The target is a helix-turn-helix transcriptional regulator from Burkholderiaceae.

Target sequence: MDSNLVVRALGALAHEARLAIFRALVVAGPEGLPAGAIAQQIGLSPSSLSFHLKDLAHADLVTARQDGRFIYYAANFESMSGLIRFLTENCCAGAACGVPAAPDCCGGGA

Starting binder: SNLMIELLEIQIELLKRQAKEMPKKEMREILEEDKDMFERAKKRTKSPEMKEALQDTIDEIEEIMKNL

In silico complex, binder last:
């Protein structure tokens, strides 16, 4: 996962609604959920959900597939695993923490 | 809230979902690789809060491995 995509992913997940949507899709698994189910579960209007799903998809965190009449959204597990690996290796590795704009994963709480 | 701690929790949910879908040998390799990564991060971080979160994550990975 390159650093530009990491920055997009962090930006997309640094929002309560988008983080909640992403978590719900991770829990749902590879089959994912249709938009209506996501909206009901998170408590969002369809238009608000559409904006958030677009942002998550732009960050490569969510994929969409058509299955019959419905579009199902699923978490991109490869992108999430790559993000965690980048953060733990670059942010929580000690020497790299405290300089990048990444989240406070190392805490630095020396 | 701390975004990294939330991402660690989400990673655990991802690993639990993968454990239901993948062959046991392949899944064990993934879990051991992630565990080693988090152990290294725990040794390097100076934040007591992050050390605890990483240890909790390691414990969850060990639990998933036991249930393979």
């Amino acid at each position: 996962m390159d650093s530009n995509l990491v920055v997009r992913a962090l930006g997309a997940l640094a929002h309560e609604a988008r983080l909640a949507i992403f978590r719900a899709l991770v829990v749902a698994g590879p089959e994912g959920l249709p938009a209506g189910a996501i909206a009901q579960q998170i408590g969002l209007s369809p238009s608000s959900l559409s904006f958030h799903l677009k942002d998550l998809a732009h960050a490569d965190l969510v994929t969409a597939r058509q299955d019959g009449r419905f579009i199902y959204y699923a978490a991109n597990f490869e992108s999430m695993s790559g993000l965690i690996r980048f953060l733990t290796e670059n942010c929580c590795a000690g020497a790299a923490c405290g300089v990048p704009a990444a989240p406070d994963c190392c805490g630095g709480g020396a | 809230s701390n975004l990294m701690i939330e991402l660690l929790e989400i990673q655990i949910e991802l690993l639990k979902r993968q454990a239901k879908e993948m062959p046991k040998k392949e899944m064990r390799e993934i879990l051991e690789e992630d565990k080693d990564m988090f152990e290294r991060a725990k040794k390097r971080t100076k934040s007591p809060e992050m050390k605890e979160a990483l240890q909790d994550t390691i414990d969850e990975i060990e639990e998933i491995m036991k249930n393979l």

Every structure and binding effect described here comes from computation, not from measurement.

## Step 1: E6M

The starting design is the first incumbent, the best design so far. E6M replaces a glutamate in the binder's first helix that rests against the target's Leu19. The variant is predicted to bind worse. Met6 touches both Leu19 and Arg23 of the target, but the binder's Glu9 loses its salt bridge to Arg23. Removing an acid near this arginine probably costs more than the hydrophobic contact returns.

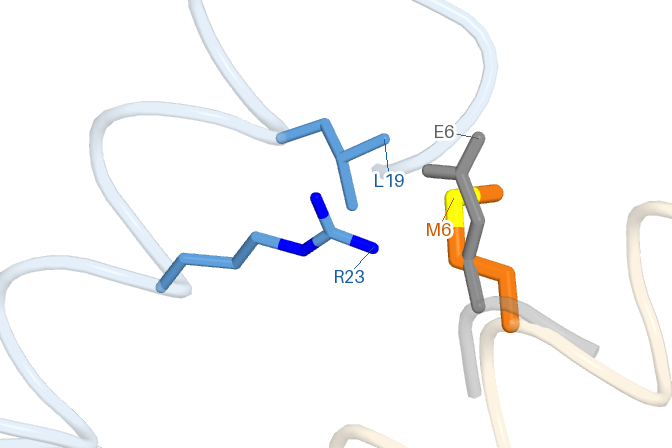
E6M beside the target's Leu19 and Arg23, with the old side chain in gray, the new one in orange and target residues in blue. Dashes in these pictures mark polar contacts in a single prediction; the text goes by what most predictions agree on, which may be fewer bonds.

## Step 2: I10K

The binder's Ile10, also in the first helix, sits among the target's Leu19, Phe22, Arg23, Val26 and Met80. With I10K, predicted affinity falls sharply. The variant cannot be placed reliably on the target, so its contacts are unknown. Lysine would bring a positive charge into a largely nonpolar pocket bordered by an arginine, a likely mismatch.

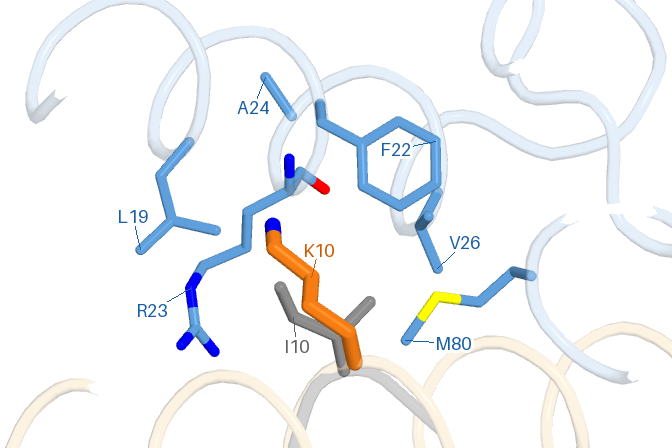
I10K laid onto the earlier design's pose, with the target's Leu19, Phe22, Arg23, Val26 and Met80.

## Step 3: R17L

Farther along the helix, R17L replaces an arginine that lies against the target's Gly29 and Phe77. Computed binding goes down. Leu17 only grazes the target's Val26, Val27 and Gly29, and the binder's Met4 loses contact with the target's Cys105. Leucine may be a poor fit where a target helix ends in a loop, since it offers nothing to backbone polar groups.

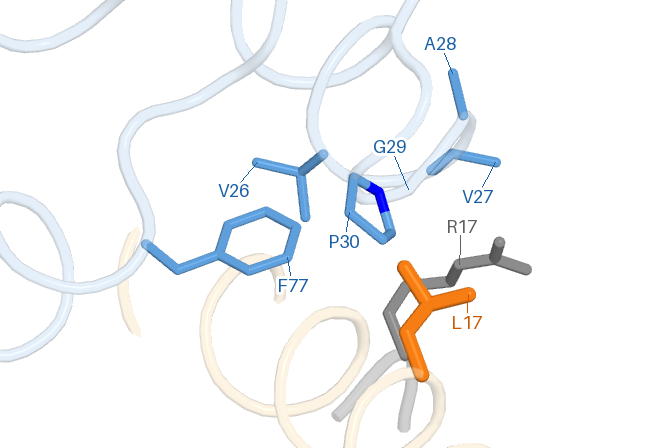
R17L near the target's Val26, Val27, Gly29 and Phe77.

## Step 4: Q18M

Next door, the binder's Gln18 touches the target's Phe77. Q18M is predicted to improve binding, and this variant becomes the incumbent. Met18 keeps the contact, and a flexible nonpolar chain plausibly suits an aromatic ring better than an amide does. Elsewhere, the binder's Leu3 reaches the target's Leu19 and its Glu6 forms a salt bridge with Arg23, so the gain may not be entirely local.

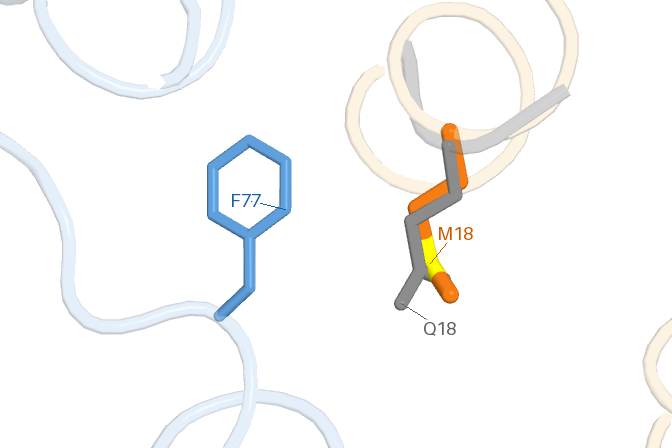
Q18M beside the target's Phe77.

## Step 5: L7E and E13P

This step makes two changes in the first helix: L7E, where leucine contacts the target's Met80, and E13P, where glutamate contacts the target's Val27. The pair is predicted to be very harmful, and no dependable binding arrangement emerges. Glu7 would put a charge against a hydrophobic surface, while Pro13 would break the helix's backbone hydrogen bonding. Either could be responsible.

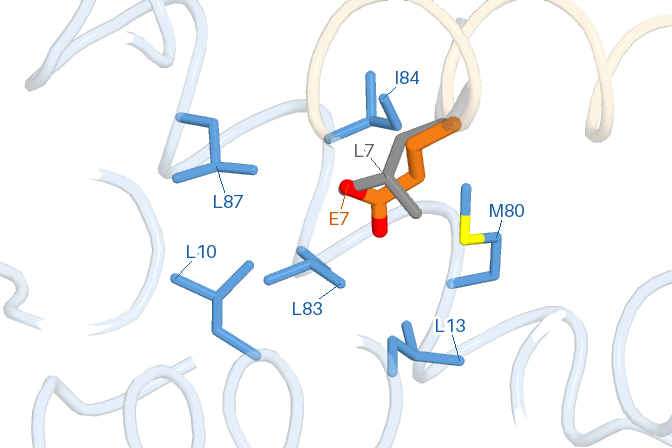
L7E laid onto the earlier design's pose, with the target's Leu10, Leu13, Met80, Leu83, Ile84 and Leu87.

## Step 6: R17Q

In the incumbent, Arg17 hydrogen-bonds to the backbone of the target's Val27 and Ala28 and lies against Val27, Gly29 and Phe77. With R17Q, predicted affinity rises, giving a new incumbent that carries both Q18M and R17Q.

Gln17 keeps the bond to Val27 and the contacts with Gly29 and Phe77. The binder's Thr45 also gains a hydrogen bond to the backbone of the target's Cys105, while its Ile10 loses touch with Leu19. Taken with step 3, this suggests that position 17 benefits from a hydrogen-bond donor and needs neither arginine's length nor its charge.

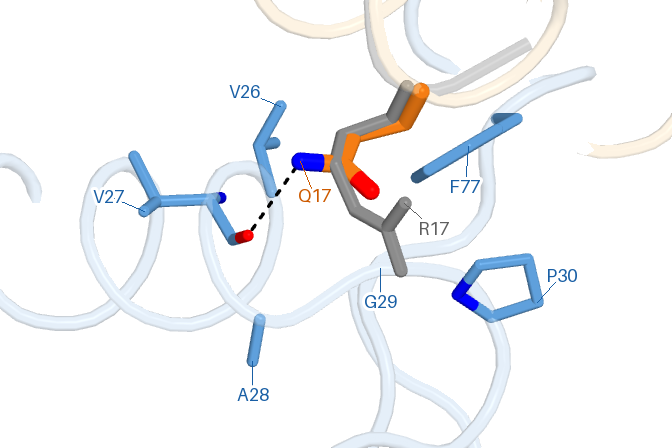
R17Q near the target's Val27, Ala28, Gly29 and Phe77.

## Step 7: E6L

The binder's Glu6 now pairs with the target's Arg23 as well as touching Leu19. Replacing it through E6L is predicted to impair binding. Leu6 keeps the Leu19 contact but cannot form a salt bridge, and the bridge from the binder's Glu9 disappears too. As in step 1, the likely cost is leaving Arg23 short of acidic partners.

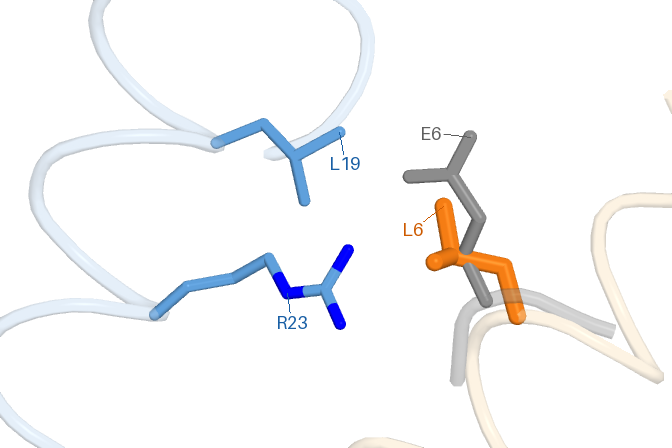
E6L beside the target's Leu19 and Arg23.

## Step 8: I30R

I30R alters a residue in the binder's second helix that has no lasting contact with the target. The change is predicted to be harmless but no real help, and the incumbent stays. Arg30 hydrogen-bonds to the target's Ser81, yet it also comes close to the like charge of Arg85. The two effects may cancel.

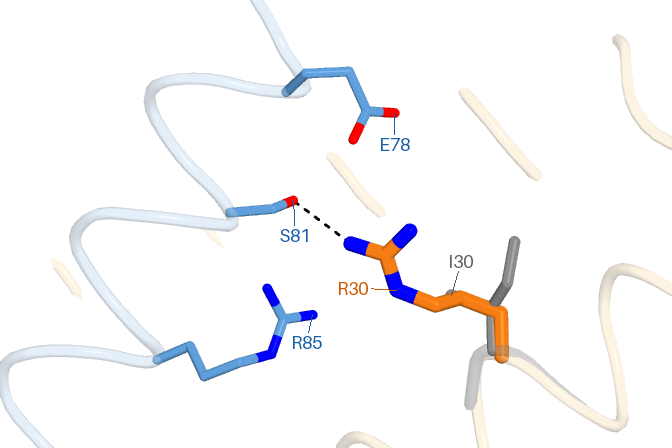
I30R near the target's Glu78, Ser81 and Arg85.

## Step 9: R44V

Late in the second helix, the binder's Arg44 rests on Ala93 in a target loop. R44V leaves computed binding about the same and is not carried forward. Val44 still touches Ala93, while the binder's Thr45 gains contact with the target's Cys106 and its Met4 loses Cys92. In this design, a small nonpolar side chain apparently serves as well as arginine.

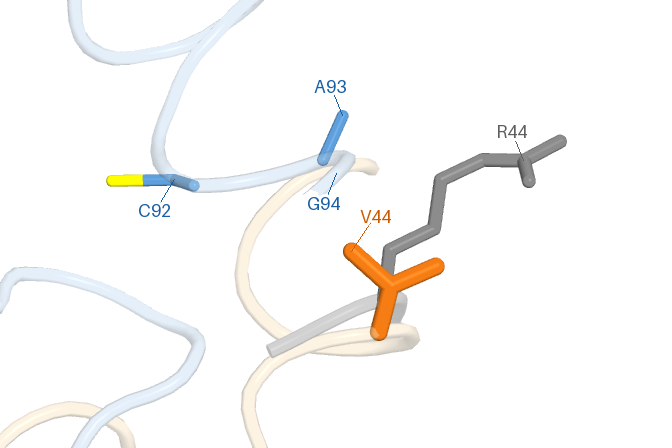
R44V near the target's Cys92, Ala93 and Gly94.

## Step 10: E6F

E6F puts an aromatic ring in place of the binder glutamate that touches the target's Leu19 and pairs with Arg23. This variant is predicted to bind much worse. Phe6 contacts both residues, but the salt bridge is gone. The binder's Leu3, Glu13 and Phe38 also lose their respective contacts with the target's Leu19, Val27 and Ile84, although others form. Besides removing the charge, the bulky ring may shift how the binder sits.

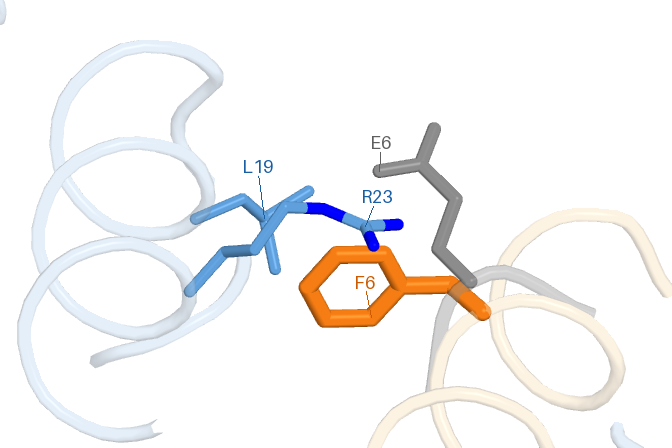
E6F beside the target's Leu19 and Arg23.

## Step 11: I10K and M37F

I10K replaces the isoleucine nestled among the target's Phe22, Arg23, Val26 and Met80. M37F replaces a second-helix methionine lying against the target's Arg85 and Thr88. Together they send computed binding far down, and the position of the binder becomes uncertain. Lys10 alone had a similar effect in step 2, so it could account for this result, and little can be learned about Phe37.

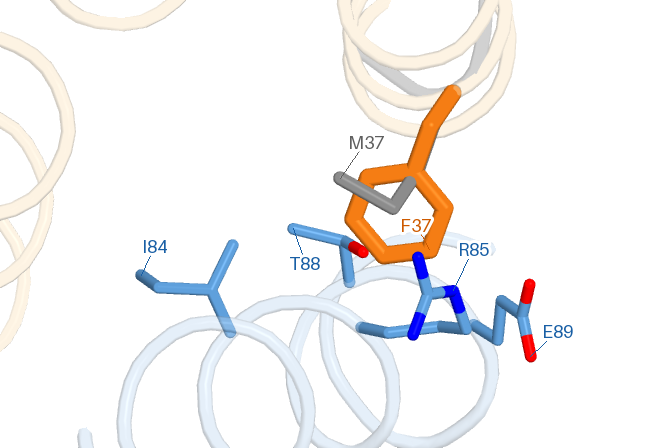
M37F laid onto the earlier design's pose, with the target's Ile84, Arg85, Thr88 and Glu89.

## Step 12: M4V and A41Y

M4V shortens a first-helix residue that contacts the target's Leu87, Cys92, Pro103 and Cys105. A41Y enlarges a second-helix residue that just brushes the target's Thr88 and Cys92. Predicted affinity falls.

Val4 makes only glancing contact with the target's Ala102 and Cys105. Tyr41 meets the target's Thr88, Cys91 and Cys105 and hydrogen-bonds to the Cys105 backbone, while the binder's Thr45 and Met50 lose their hold on that cysteine. The tyrosine may fail to make up for methionine's lost reach, or may itself displace useful contacts. This step cannot separate the two.

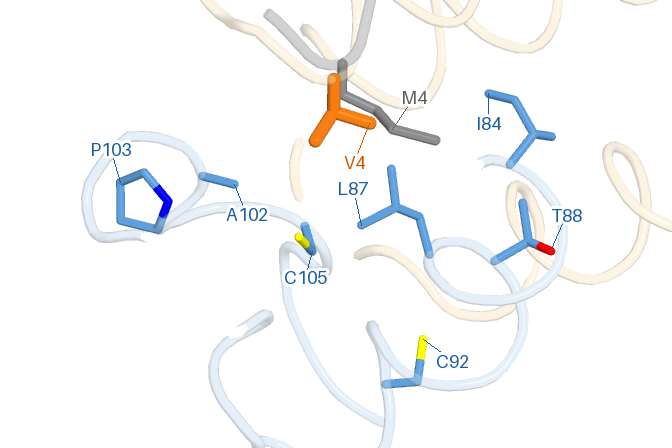
M4V near the target's Leu87, Cys92, Ala102, Pro103 and Cys105.

## Step 13: E21W

Toward the end of the first helix, the binder's Glu21 lightly touches the target's Pro30. E21W is predicted to be roughly neutral, so the incumbent remains. Trp21 settles against the proline, a common partner for aromatic rings, but the binder's Thr45 loses its bond to the target's Cys105 backbone. Extra contact at this edge of the interface seems to be worth little.

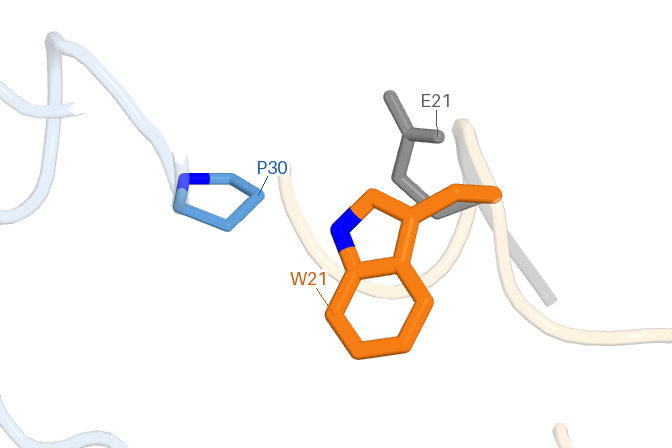
E21W beside the target's Pro30.

## Step 14: L7A

L7A trims the binder leucine that rests on the target's Met80. The change is predicted to impair binding severely. Ala7 scarcely reaches the target's Met80 and Ile84. Nearby, the binder's Leu3 loses the target's Leu19, and its Met4 loses Pro103 and Cys105. Alanine favors helices and adds no charge, so the likely problem is a gap in the hydrophobic packing.

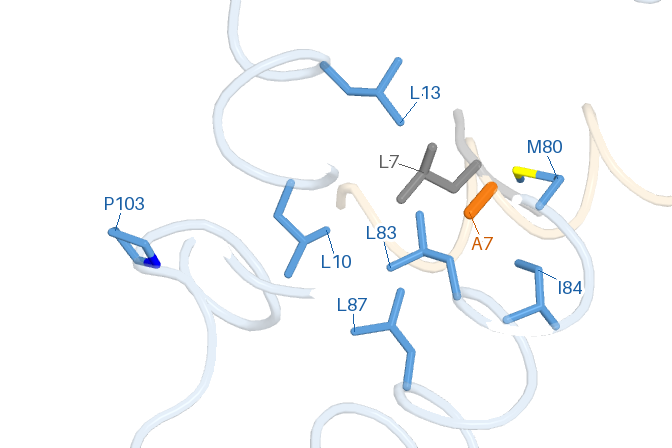
L7A among target residues including Met80, Leu83, Ile84 and Leu87.

## Step 15: E6M

E6M returns, this time in an incumbent whose Glu6 both touches the target's Leu19 and forms a salt bridge with Arg23. Computed binding drops steeply. Met6 retains only Leu19, and the binder's Leu3, Gln17 and Met37 lose contact with the target's Leu19, Phe77 and Thr88, respectively. The penalty may exceed that of step 1 because Glu6 now has a salt bridge of its own to lose.

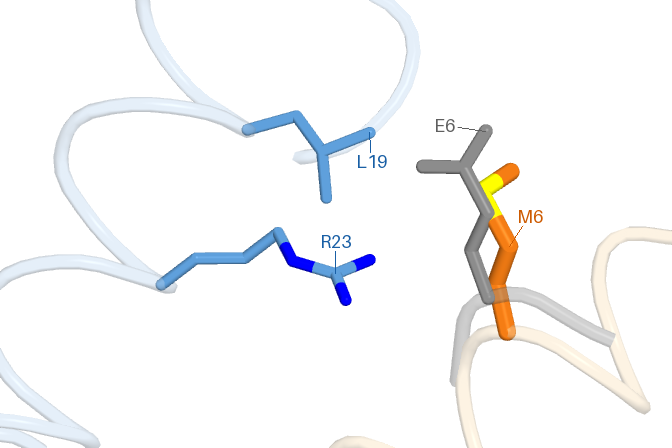
E6M beside the target's Leu19 and Arg23.

## Step 16: L14P

In the middle of the first helix, the binder's Leu14 lies against the target's Phe77 and Met80. With L14P, the design is predicted to bind far worse. Pro14 touches the target's Val26 and Phe77 but not Met80. The binder's Leu7 also loses Met80, and its Glu9 loses the bridge to Arg23. Proline lacks a backbone amide hydrogen and probably distorts the helix that carries most of the interface.

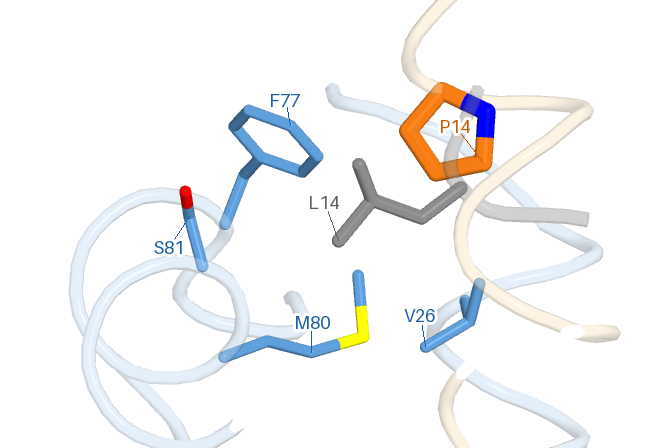
L14P near the target's Val26, Phe77 and Met80.

## Step 17: E13L

E13L replaces the binder glutamate that touches the target's Val27. Predicted affinity hardly moves, and the change is not kept. Leu13 of the binder contacts the target's Arg23 instead. Unlike Glu6, Glu13 has no salt bridge to give up, which may explain why leucine is tolerated here.

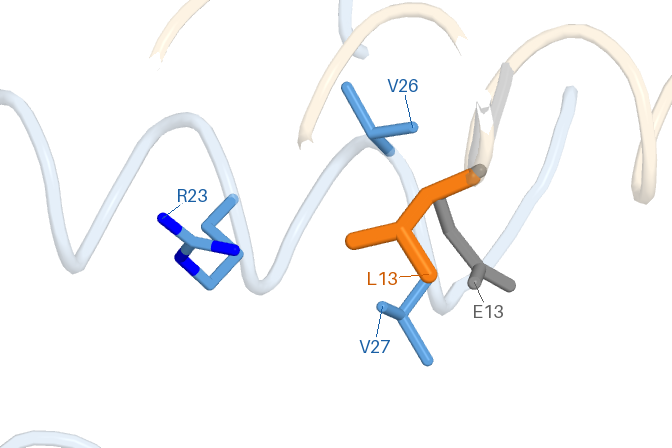
E13L near the target's Arg23, Val26 and Val27.

## Step 18: L14V and L54Y

L14V shortens the leucine lying against the target's Phe77 and Met80. L54Y enlarges a residue in the binder's third helix that makes no consistent target contact. The combination is predicted to bind better and becomes the incumbent.

Val14 keeps both contacts and adds the target's Val26, while Tyr54 only skims Thr88 and Ala93. The binder's Ile10 regains the target's Leu19, its Gln11 rests against Ser81, and its Arg44 hydrogen-bonds to the Thr88 backbone. In exchange, the binder's Met4 loses the target's Cys92 and Pro103, and its Met18 loses Phe77. A compact valine may let the helix seat more snugly, but neither change is tested alone, so the credit belongs to the pair.

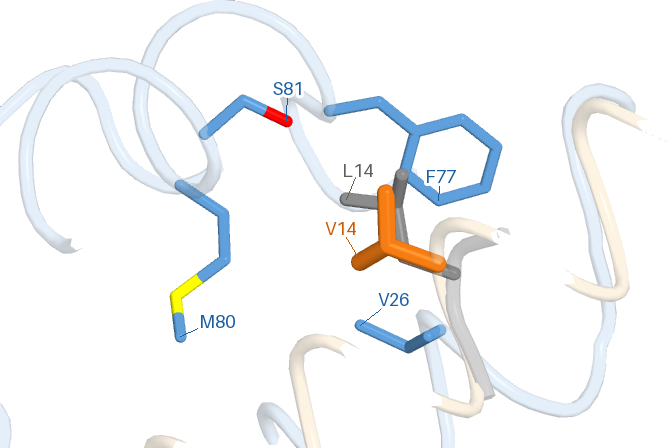
L14V near the target's Val26, Phe77, Met80 and Ser81.

## Step 19: L8A and Q11N

Both changes shorten first-helix residues. L8A replaces a leucine in slight contact with the target's Ile84, and Q11N replaces a glutamine that hydrogen-bonds to the target's Ser81 and touches Ser81 and Ile84. Predicted affinity falls a long way, and the incumbent stands. Ala8 still brushes Ile84, and Asn11 keeps Ile84 but loses Ser81. Asparagine is probably too short for that hydrogen bond, although losing Leu8 may also contribute.

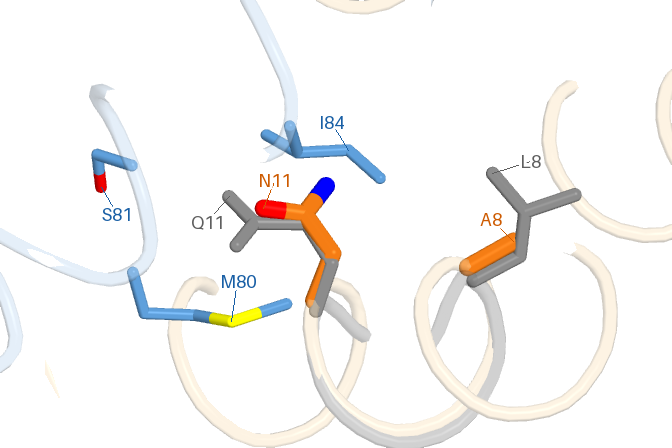
Q11N and L8A near the target's Met80, Ser81 and Ile84.

## What the predictions favor

The best design overall comes from step 18 and carries L14V, R17Q, Q18M and L54Y. It is predicted to bind far better than the starting design, and its interface is modelled with confidence.

Final binder: SNLMIELLEIQIEVLKQMAKEMPKKEMREILEEDKDMFERAKKRTKSPEMKEAYQDTIDEIEEIMKNL

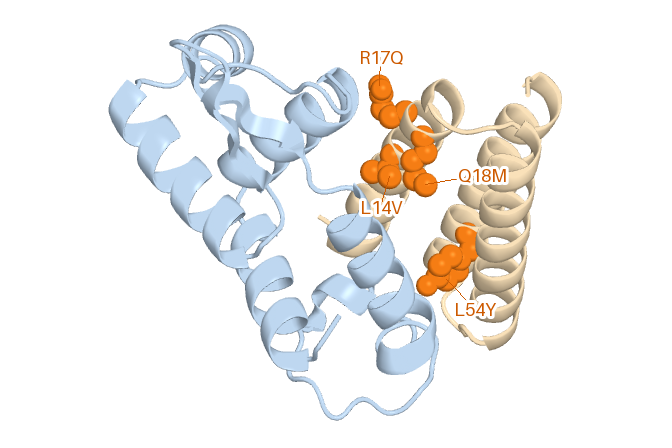
The whole final complex, with the target in pale blue, the binder in pale orange and the side chains that differ from the start as orange spheres.

The predictions favor an unbroken first helix with a hydrophobic face. The binder's Leu7 covers the target's Met80, its Ile10 fills the pocket formed by Leu19, Phe22, Arg23, Val26 and Met80, and its Val14 meets Val26, Phe77 and Met80. The binder's Leu3 and Met4 extend this face to the target's Leu19 and Leu87. Methionine is favored over glutamine at position 18, although its contact with the target's Phe77 does not persist.

Around that core, the predictions favor specific polar partners: acids at binder positions 6 and 9 for the target's Arg23, glutamine at 11 for Ser81, and glutamine at 17 for the Val27 backbone. From the second helix, Met37 and Phe38 cover the target's surface around Ile84, Arg85 and Thr88, while Arg40 pairs with Glu89 and Arg44 bonds to the Thr88 backbone. The single changes tried at binder positions 13, 21, 30 and 44 make little difference to computed binding.

The changes to avoid, by these predictions, are a positive charge at binder position 10, a small side chain at 7, proline within the first helix, and nonpolar replacements at 6 or 17. Shortening residues 8 and 11 together is also strongly disfavored.